# Substitutions in a minibinder against a nuclear transport factor 2 family protein

The target is a nuclear transport factor 2 family protein from Cyanophyceae.

Target sequence: MQAEIIDVVNRIGLMADRRDWQACRDVFSDRVETDYTSLNGGQPTSVNADDLINGWKAFFTQTFTTTQHLIGSHVVTITGDRAICLSNFQAHHVYLDTQKGTWTLGGFYEHTLVHTADGWRVNRMKMTWTWEQGTRP

Starting binder: MSEIEELREKLREVYRRIAKRFKKDPGNIFLFQQVIIIDNVISYIDNPKIIKKFVKSFIEYLESYLKNNGEDDEDVKELYELLKKLKEVLKKQ

Predicted structure:
């Protein structure tokens, strides 16, 4: 139960790094609230999960030769058919453009999950960026 | 002006409009991604080996976006048409 939730959360980064976009898509509910306001400002947005993954596919394949998301220190709270998973992350990116070098950032993720007939699915992601090194895209 | 240069200039125009929208709605992950992805296309437009792959994945993204969000985003529709035209120009090479 707790292990399933951690597995789902870990698959987001791992499958994107492995360019297995179907496995990455399978993590999500059909609609996802994204909160990357720590990085960009503004307000959270609700997006269609197919669009989210198609966007990641285009973005990662066009920008980087290699990415690596390390996610850990999971703290899971389960209430009924809902869960919250807090985690640390570090994400390393090697640019296709060798003049840009690398971009690494770290911070915290908060994922909200719902239990469905097909298992646990993420419907909200919050990233709290706390540090970075290198050249932001 | 060559076909590639015309496409570059039109892509820059769409980029500016989308970047302005992003400034007003910086939490919008679609707009964030568009700003970066269009800039990549513009930057690599003269490199056929690289740009062919970018154009394919970007077209797929925009097709899904228009299907899922309706076809009344004129900037995205224009971008989609420009990418399709770029794809055809690249086939001639």
């Amino acid at each position: 139960m707790q292990a399933e939730i951690i597995d789902v959360v870990n698959r987001i980064g791992l499958m994107a790094d492995r360019r297995d976009w179907q496995a990455c898509r399978d993590v999500f509910s059909d609609r996802v609230e994204t909160d990357y306001t720590s990085l960009n400002g503004g307000q959270p947005t609700s997006v269609n999960a197919d669009d989210l993954i198609n966007g990641w596919k285009a973005f990662f394949t066009q920008t980087f030769t290699t990415t690596q998301h390390l996610i850990g220190s999971h703290v899971v709270t389960i209430t009924g058919d809902r869960a919250i998973c807090l985690s640390n992350f570090q994400a390393h990116h090697v640019y296709l453009d060798t003049q840009k070098g690398t971009w690494t950032l770290g911070g915290f993720y908060e994922h909200t999950l719902v239990h469905t007939a097909d298992g646990w699915r993420v419907n909200r992601m919050k990233m709290t960026w706390t540090w970075e090194q290198g050249t932001r895209p | 002006m060559s076909e590639i240069e015309e496409l570059r200039e039109k892509l820059r125009e769409v980029y500016r409009r989308i970047a302005k929208r992003f400034k007003k709605d910086p939490g919008n992950i679609f707009l964030f991604q568009q700003v970066i992805i269009i800039d990549n296309v513009i930057s690599y437009i003269d490199n056929p080996k690289i740009i062919k792959k970018f154009v394919k994945s970007f077209i797929e993204y925009l097709e899904s976006y228009l299907k899922n969000n309706g076809e009344d985003d004129e900037d995205v529709k224009e971008l989609y048409e420009l990418l399709k035209k770029l794809k055809e120009v690249l086939k001639k090479q």

All structures and binding outcomes here come from computed predictions of the interface, not from measurements.

## Phe32→Leu and Ile36→Arg

In binder helix 2, Phe32 touches target Asn40, and Ile36 meets target Phe59 and Pro137. Predicted binding is sharply reduced, with no reliable placement of the binder. Arginine's charge may suit this nonpolar patch poorly, though either substitution could be responsible. The parent sequence, meaning the best design so far, changes only upon improvement.

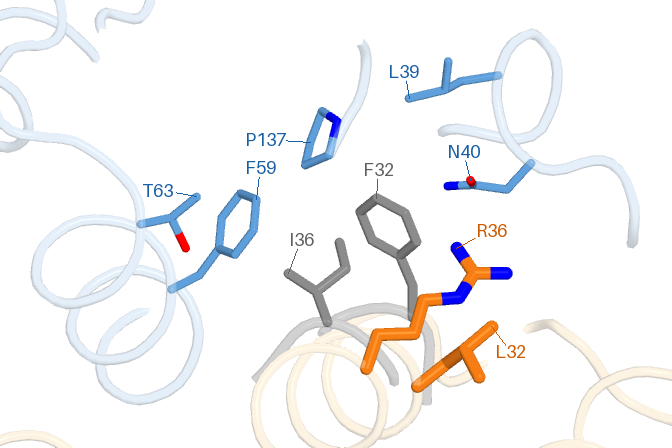
Ile36→Arg and Phe32→Leu near target Asn40, Phe59 and Pro137, with old side chains gray, new ones orange and target residues blue. In every panel, a dashed line is a polar contact in that particular model; the text follows the consensus of the predictions, so the two can differ.

## Tyr65→Met

In helix 3, Tyr65 makes a backbone hydrogen bond to target Asp51. Methionine is predicted to be tolerated. It adds packing against Asp51 and keeps the bond, which apparently needs no aromatic ring.

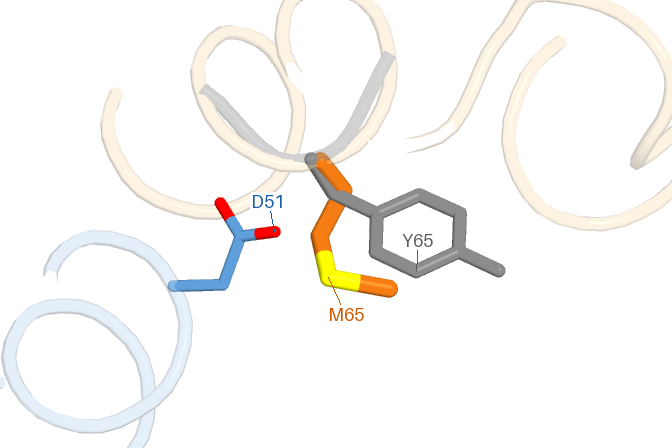
Tyr65→Met beside target Asp51.

## Asn40→Arg and Tyr65→Phe

Binder Asn40, in helix 2, touches target Gln62 and hydrogen-bonds to target Thr63; Tyr65 bonds to target Asp51. The pair is predicted to be severely damaging, leaving no dependable complex. Bulky arginine is the likelier cause, but is not tested alone.

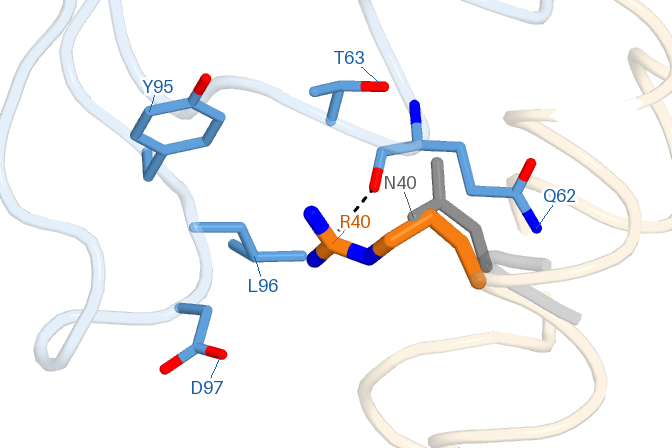
Asn40→Arg near target Gln62 and Thr63.

## Phe30→Leu

Phe30, early in helix 2, has no consistent target contact. With leucine, predicted binding is greatly improved. Leu30 rests against target Val47 and Asp51, while binder Ile29 gains target Thr34, Tyr36 and Leu52. The smaller side chain probably lets the helix settle closer, outweighing polar contacts lost in helix 3. This mutant becomes the parent sequence.

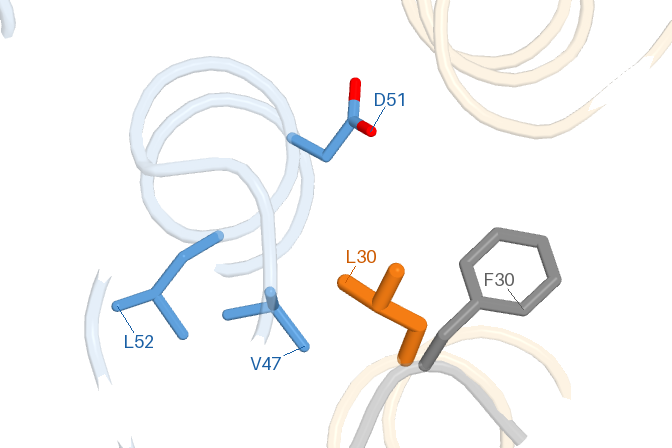
Phe30→Leu near target Val47, Asp51 and Leu52.

## Asn40→Val

Binder Asn40 contacts target Gln62 and Thr63. Valine is predicted to be damaging. It still touches Gln62, but its side chain cannot hydrogen-bond to Thr63, suggesting that this bond matters.

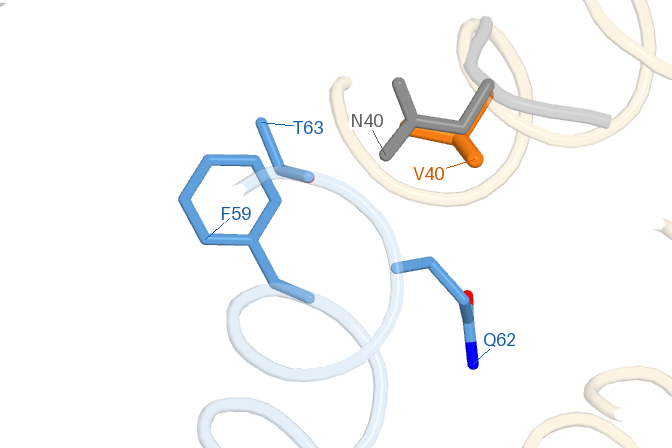
Asn40→Val near target Gln62 and Thr63.

## Ile37→Val and Tyr44→Phe

In helix 2, Ile37 touches target Ala58 and Phe59, and Tyr44 touches target Leu96. Predicted binding is essentially unchanged. Both replacements keep those partners, adding target Gln62 and Asp97 respectively, so the missing methyl and hydroxyl seem dispensable.

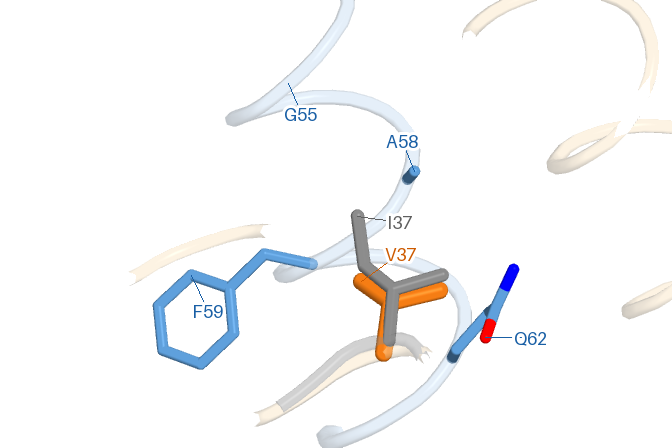
Ile37→Val near target Ala58, Phe59 and Gln62.

## Pro26→Ser and Gly27→Ser

In the binder's loop, Pro26 lies against target Asn40, Gly41 and Gly42, and Gly27 shares a backbone hydrogen bond with Gly41. This mutant is predicted to be highly damaging, and its placement becomes uncertain. The loop may need proline's rigidity, glycine's unusual backbone angles, or both.

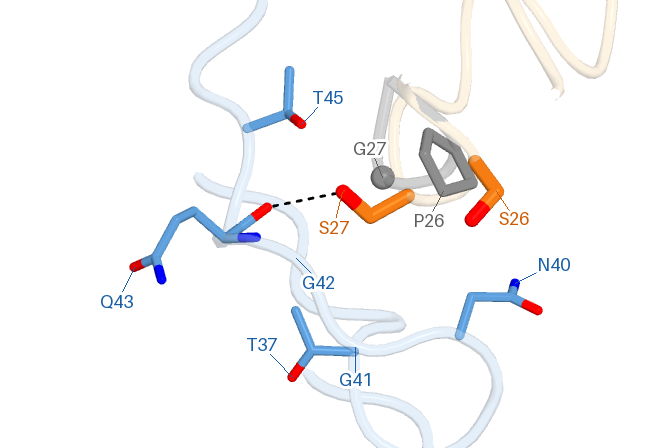
Pro26→Ser and Gly27→Ser near target Asn40, Gly41 and Gly42.

## Gln33→Leu and Ile36→Leu

Gln33, in helix 2, touches target Gly55 and Trp56 and hydrogen-bonds to the backbone of target Leu52. Ile36 meets target Phe59 and Pro137. Together, the substitutions are predicted to be advantageous. Leu33 trades its hydrogen bond for contact with Phe59, while Leu36 keeps the same partners. Fuller nonpolar packing is a plausible reason, although neither change is isolated. Both enter the parent sequence.

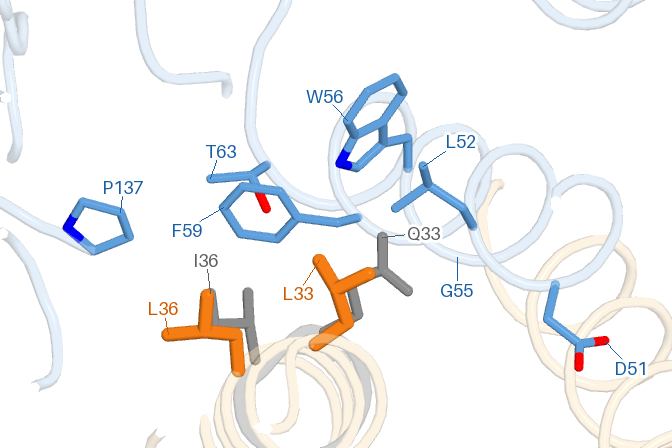
Gln33→Leu and Ile36→Leu near target Trp56, Phe59 and Pro137.

## Phe54→Val and Tyr65→Pro

In helix 3, Phe54 contacts target Thr61, Gln62 and Leu96, while Tyr65 now only grazes target Asp51. Predicted binding is reduced. Val54 retains only Gln62, and binder Asn68 and Asn69 lose contacts with Asp51. Lost packing and helix distortion by proline could both contribute.

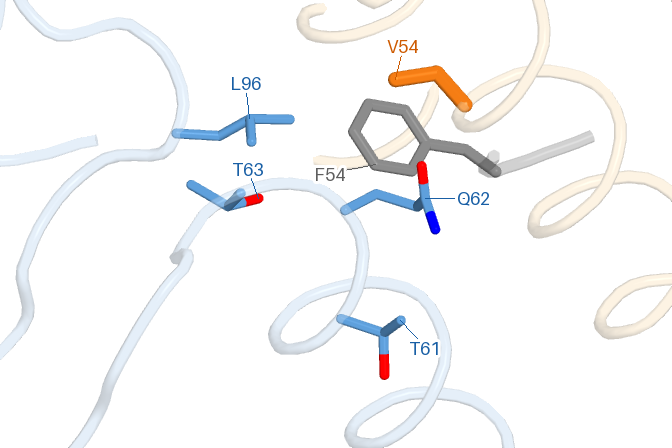
Phe54→Val near target Thr61, Gln62 and Leu96.

## Tyr44→Leu and Glu60→Leu

Tyr44 now touches target Asp97, and Glu60, in helix 3, forms a salt bridge with target Lys57. The two leucines are predicted to be tolerated. Both interactions disappear, suggesting that they contribute little.

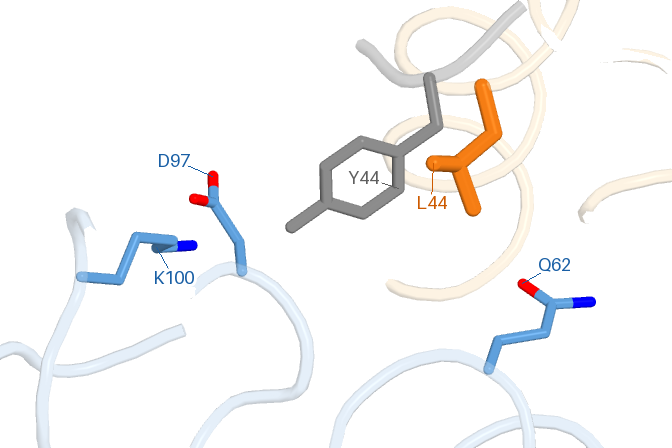
Tyr44→Leu near target Gln62 and Asp97.

## Leu36→Ile and Tyr61→Lys

Leu36 meets target Phe59 and Pro137, while Tyr61, in helix 3, covers target Asn54 and Gly55. Predicted binding is greatly reduced, and no convincing complex emerges. Since earlier designs accommodate Ile36, suspicion falls on exchanging a flat ring for charged, flexible lysine.

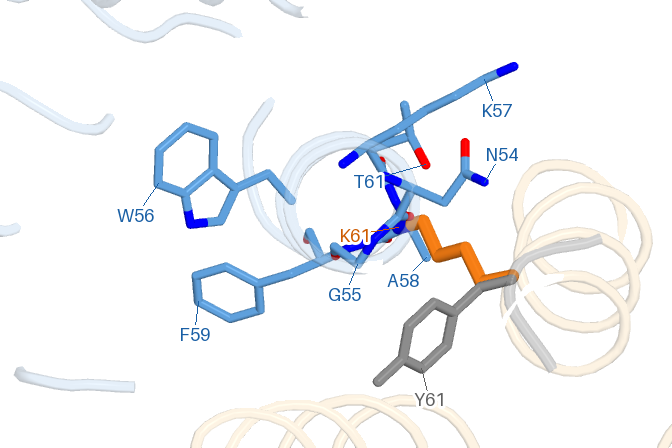
Tyr61→Lys, overlaid on the earlier design's pose, near target Asn54 and Gly55.

## Asn28→Lys

Loop residue Asn28 makes a backbone hydrogen bond to target Thr45. Lysine is predicted to be severely damaging, leaving the binder without a clear position. A backbone contact alone does not explain this; asparagine may help shape the loop.

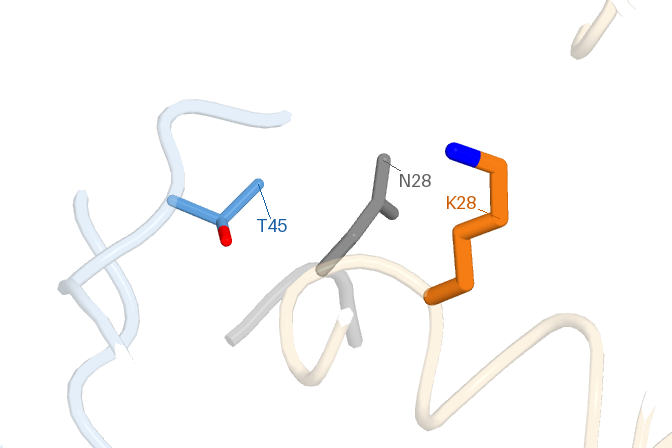
Asn28→Lys beside target Thr45.

## Ile37→Tyr

Ile37 sits against target Ala58, Phe59 and Gln62. In this mutant, predicted binding is strongly reduced. Tyrosine keeps the same partners, and the seemingly dispensable salt bridge from binder Glu60 is lost, so contacts explain little. The ring may simply be too large.

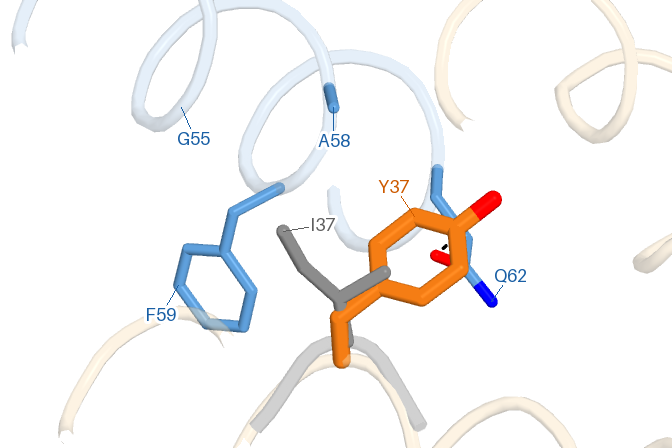
Ile37→Tyr near target Ala58, Phe59 and Gln62.

## Arg17→Lys

Arg17, in helix 1, makes no lasting target contact. Predicted binding is about unchanged, probably because lysine keeps the charge and likewise stays off the interface.

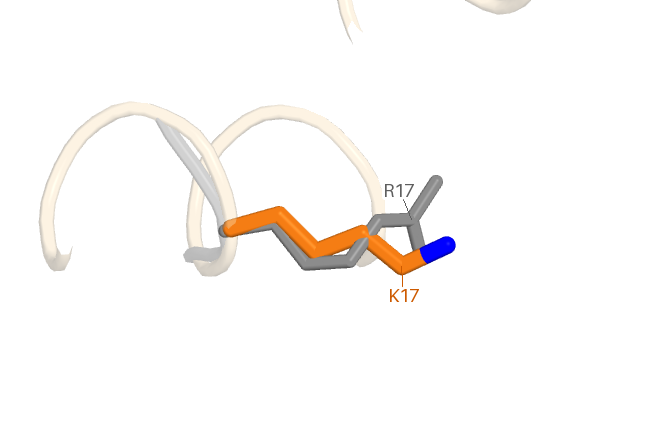
Arg17→Lys, with no target residue close enough to draw.

## Ile37→Val and Tyr65→Ala

Ile37 contacts target Ala58, Phe59 and Gln62, and Tyr65 brushes target Asp51. The combination is predicted to be damaging. Those contacts persist and offer no explanation. Valine's earlier tolerance points tentatively to alanine, which may support the binder's own packing less well.

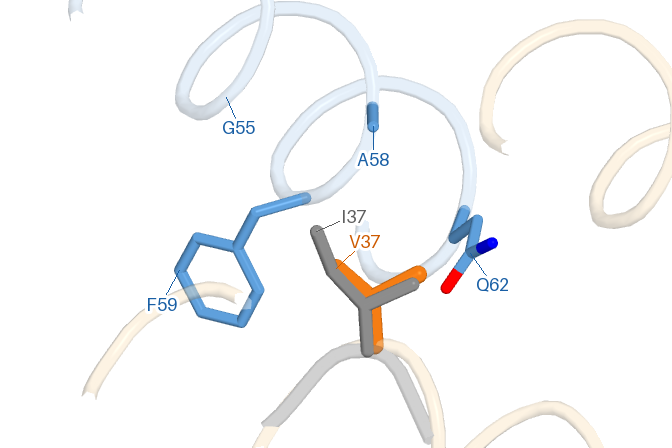
Ile37→Val beside target Ala58, Phe59 and Gln62.

## Phe54→Met and Phe58→Leu

Phe54 meets target Thr61, Gln62 and Leu96; binder Phe58, a turn along, skims target Ala58 and Gln62. The mutant leaves predicted binding roughly unchanged. Met54 keeps only Gln62, Leu58 remains marginal, and binder Ile50 reaches Leu96, perhaps compensating.

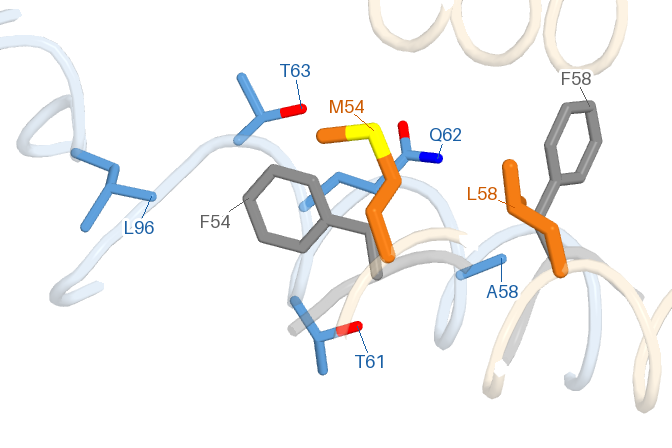
Phe54→Met and Phe58→Leu near target Ala58, Gln62 and Leu96.

## Phe32→Met and Tyr61→Phe

Phe32 touches target Leu39 and Asn40, and Tyr61 covers target Asn54 and Gly55. Predicted binding is improved. Met32 only grazes target Asn40, while Phe61 keeps the ring's contacts. These contacts do not explain the gain, and neither substitution can be credited alone. Both join the parent sequence.

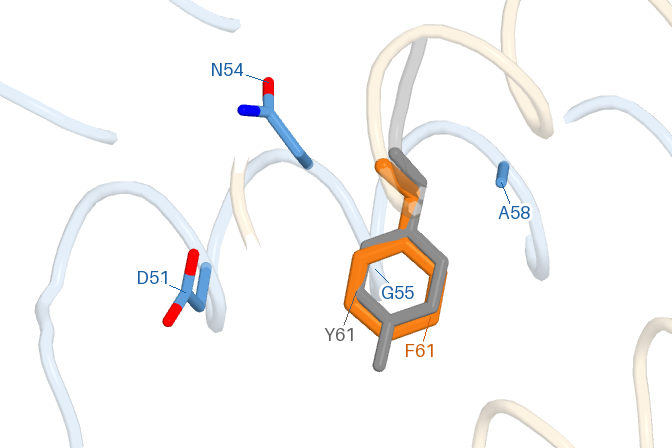
Tyr61→Phe near target Asn54 and Gly55.

## Ile37→Val

Ile37 now touches target Ala58 and Phe59. On its own, valine is predicted to be tolerated. It keeps both contacts, suggesting that a smaller branched side chain suffices. The parent sequence retains isoleucine.

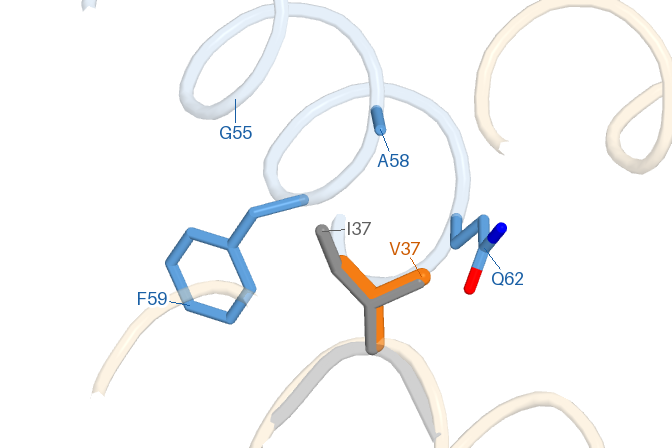
Ile37→Val beside target Ala58 and Phe59.

## The final design and what the target favors

The best design carries Phe30→Leu, Phe32→Met, Gln33→Leu, Ile36→Leu and Tyr61→Phe. Its predicted binding is greatly improved over the start, and its interface is modelled with confidence.

Final binder: MSEIEELREKLREVYRRIAKRFKKDPGNILLMLQVLIIDNVISYIDNPKIIKKFVKSFIEFLESYLKNNGEDDEDVKELYELLKKLKEVLKKQ

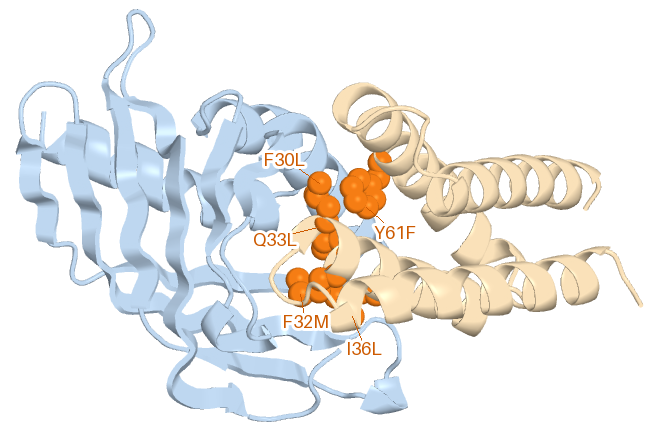
The final complex, with the target pale blue, the binder pale orange and side chains that differ from the start as orange spheres.

The predictions favor medium-sized aliphatic side chains along binder helix 2. Ile29 meets target Thr34, Tyr36 and Leu52; Leu30 meets target Val47 and Asp51; and Leu33, Leu36 and Ile37 gather around target Phe59. Aromatic rings fare much worse at positions 30 and 37. Binder Asn40 is the polar exception, worth keeping with its hydrogen bond to target Thr63.

In helix 3, the favored design lays the ring of Phe61 over target Asn54 and Gly55, while the binder's small polar Ser64, Asn68 and Asn69 hydrogen-bond to target Asp51. Binder positions 17, 44 and 60 appear more permissive.

The predictions also favor preserving the binder's Pro26, Gly27 and Asn28. With less certainty, because the evidence comes from double mutants, they argue against positive charges at binder positions 36, 40 and 61, and against proline or alanine at 65.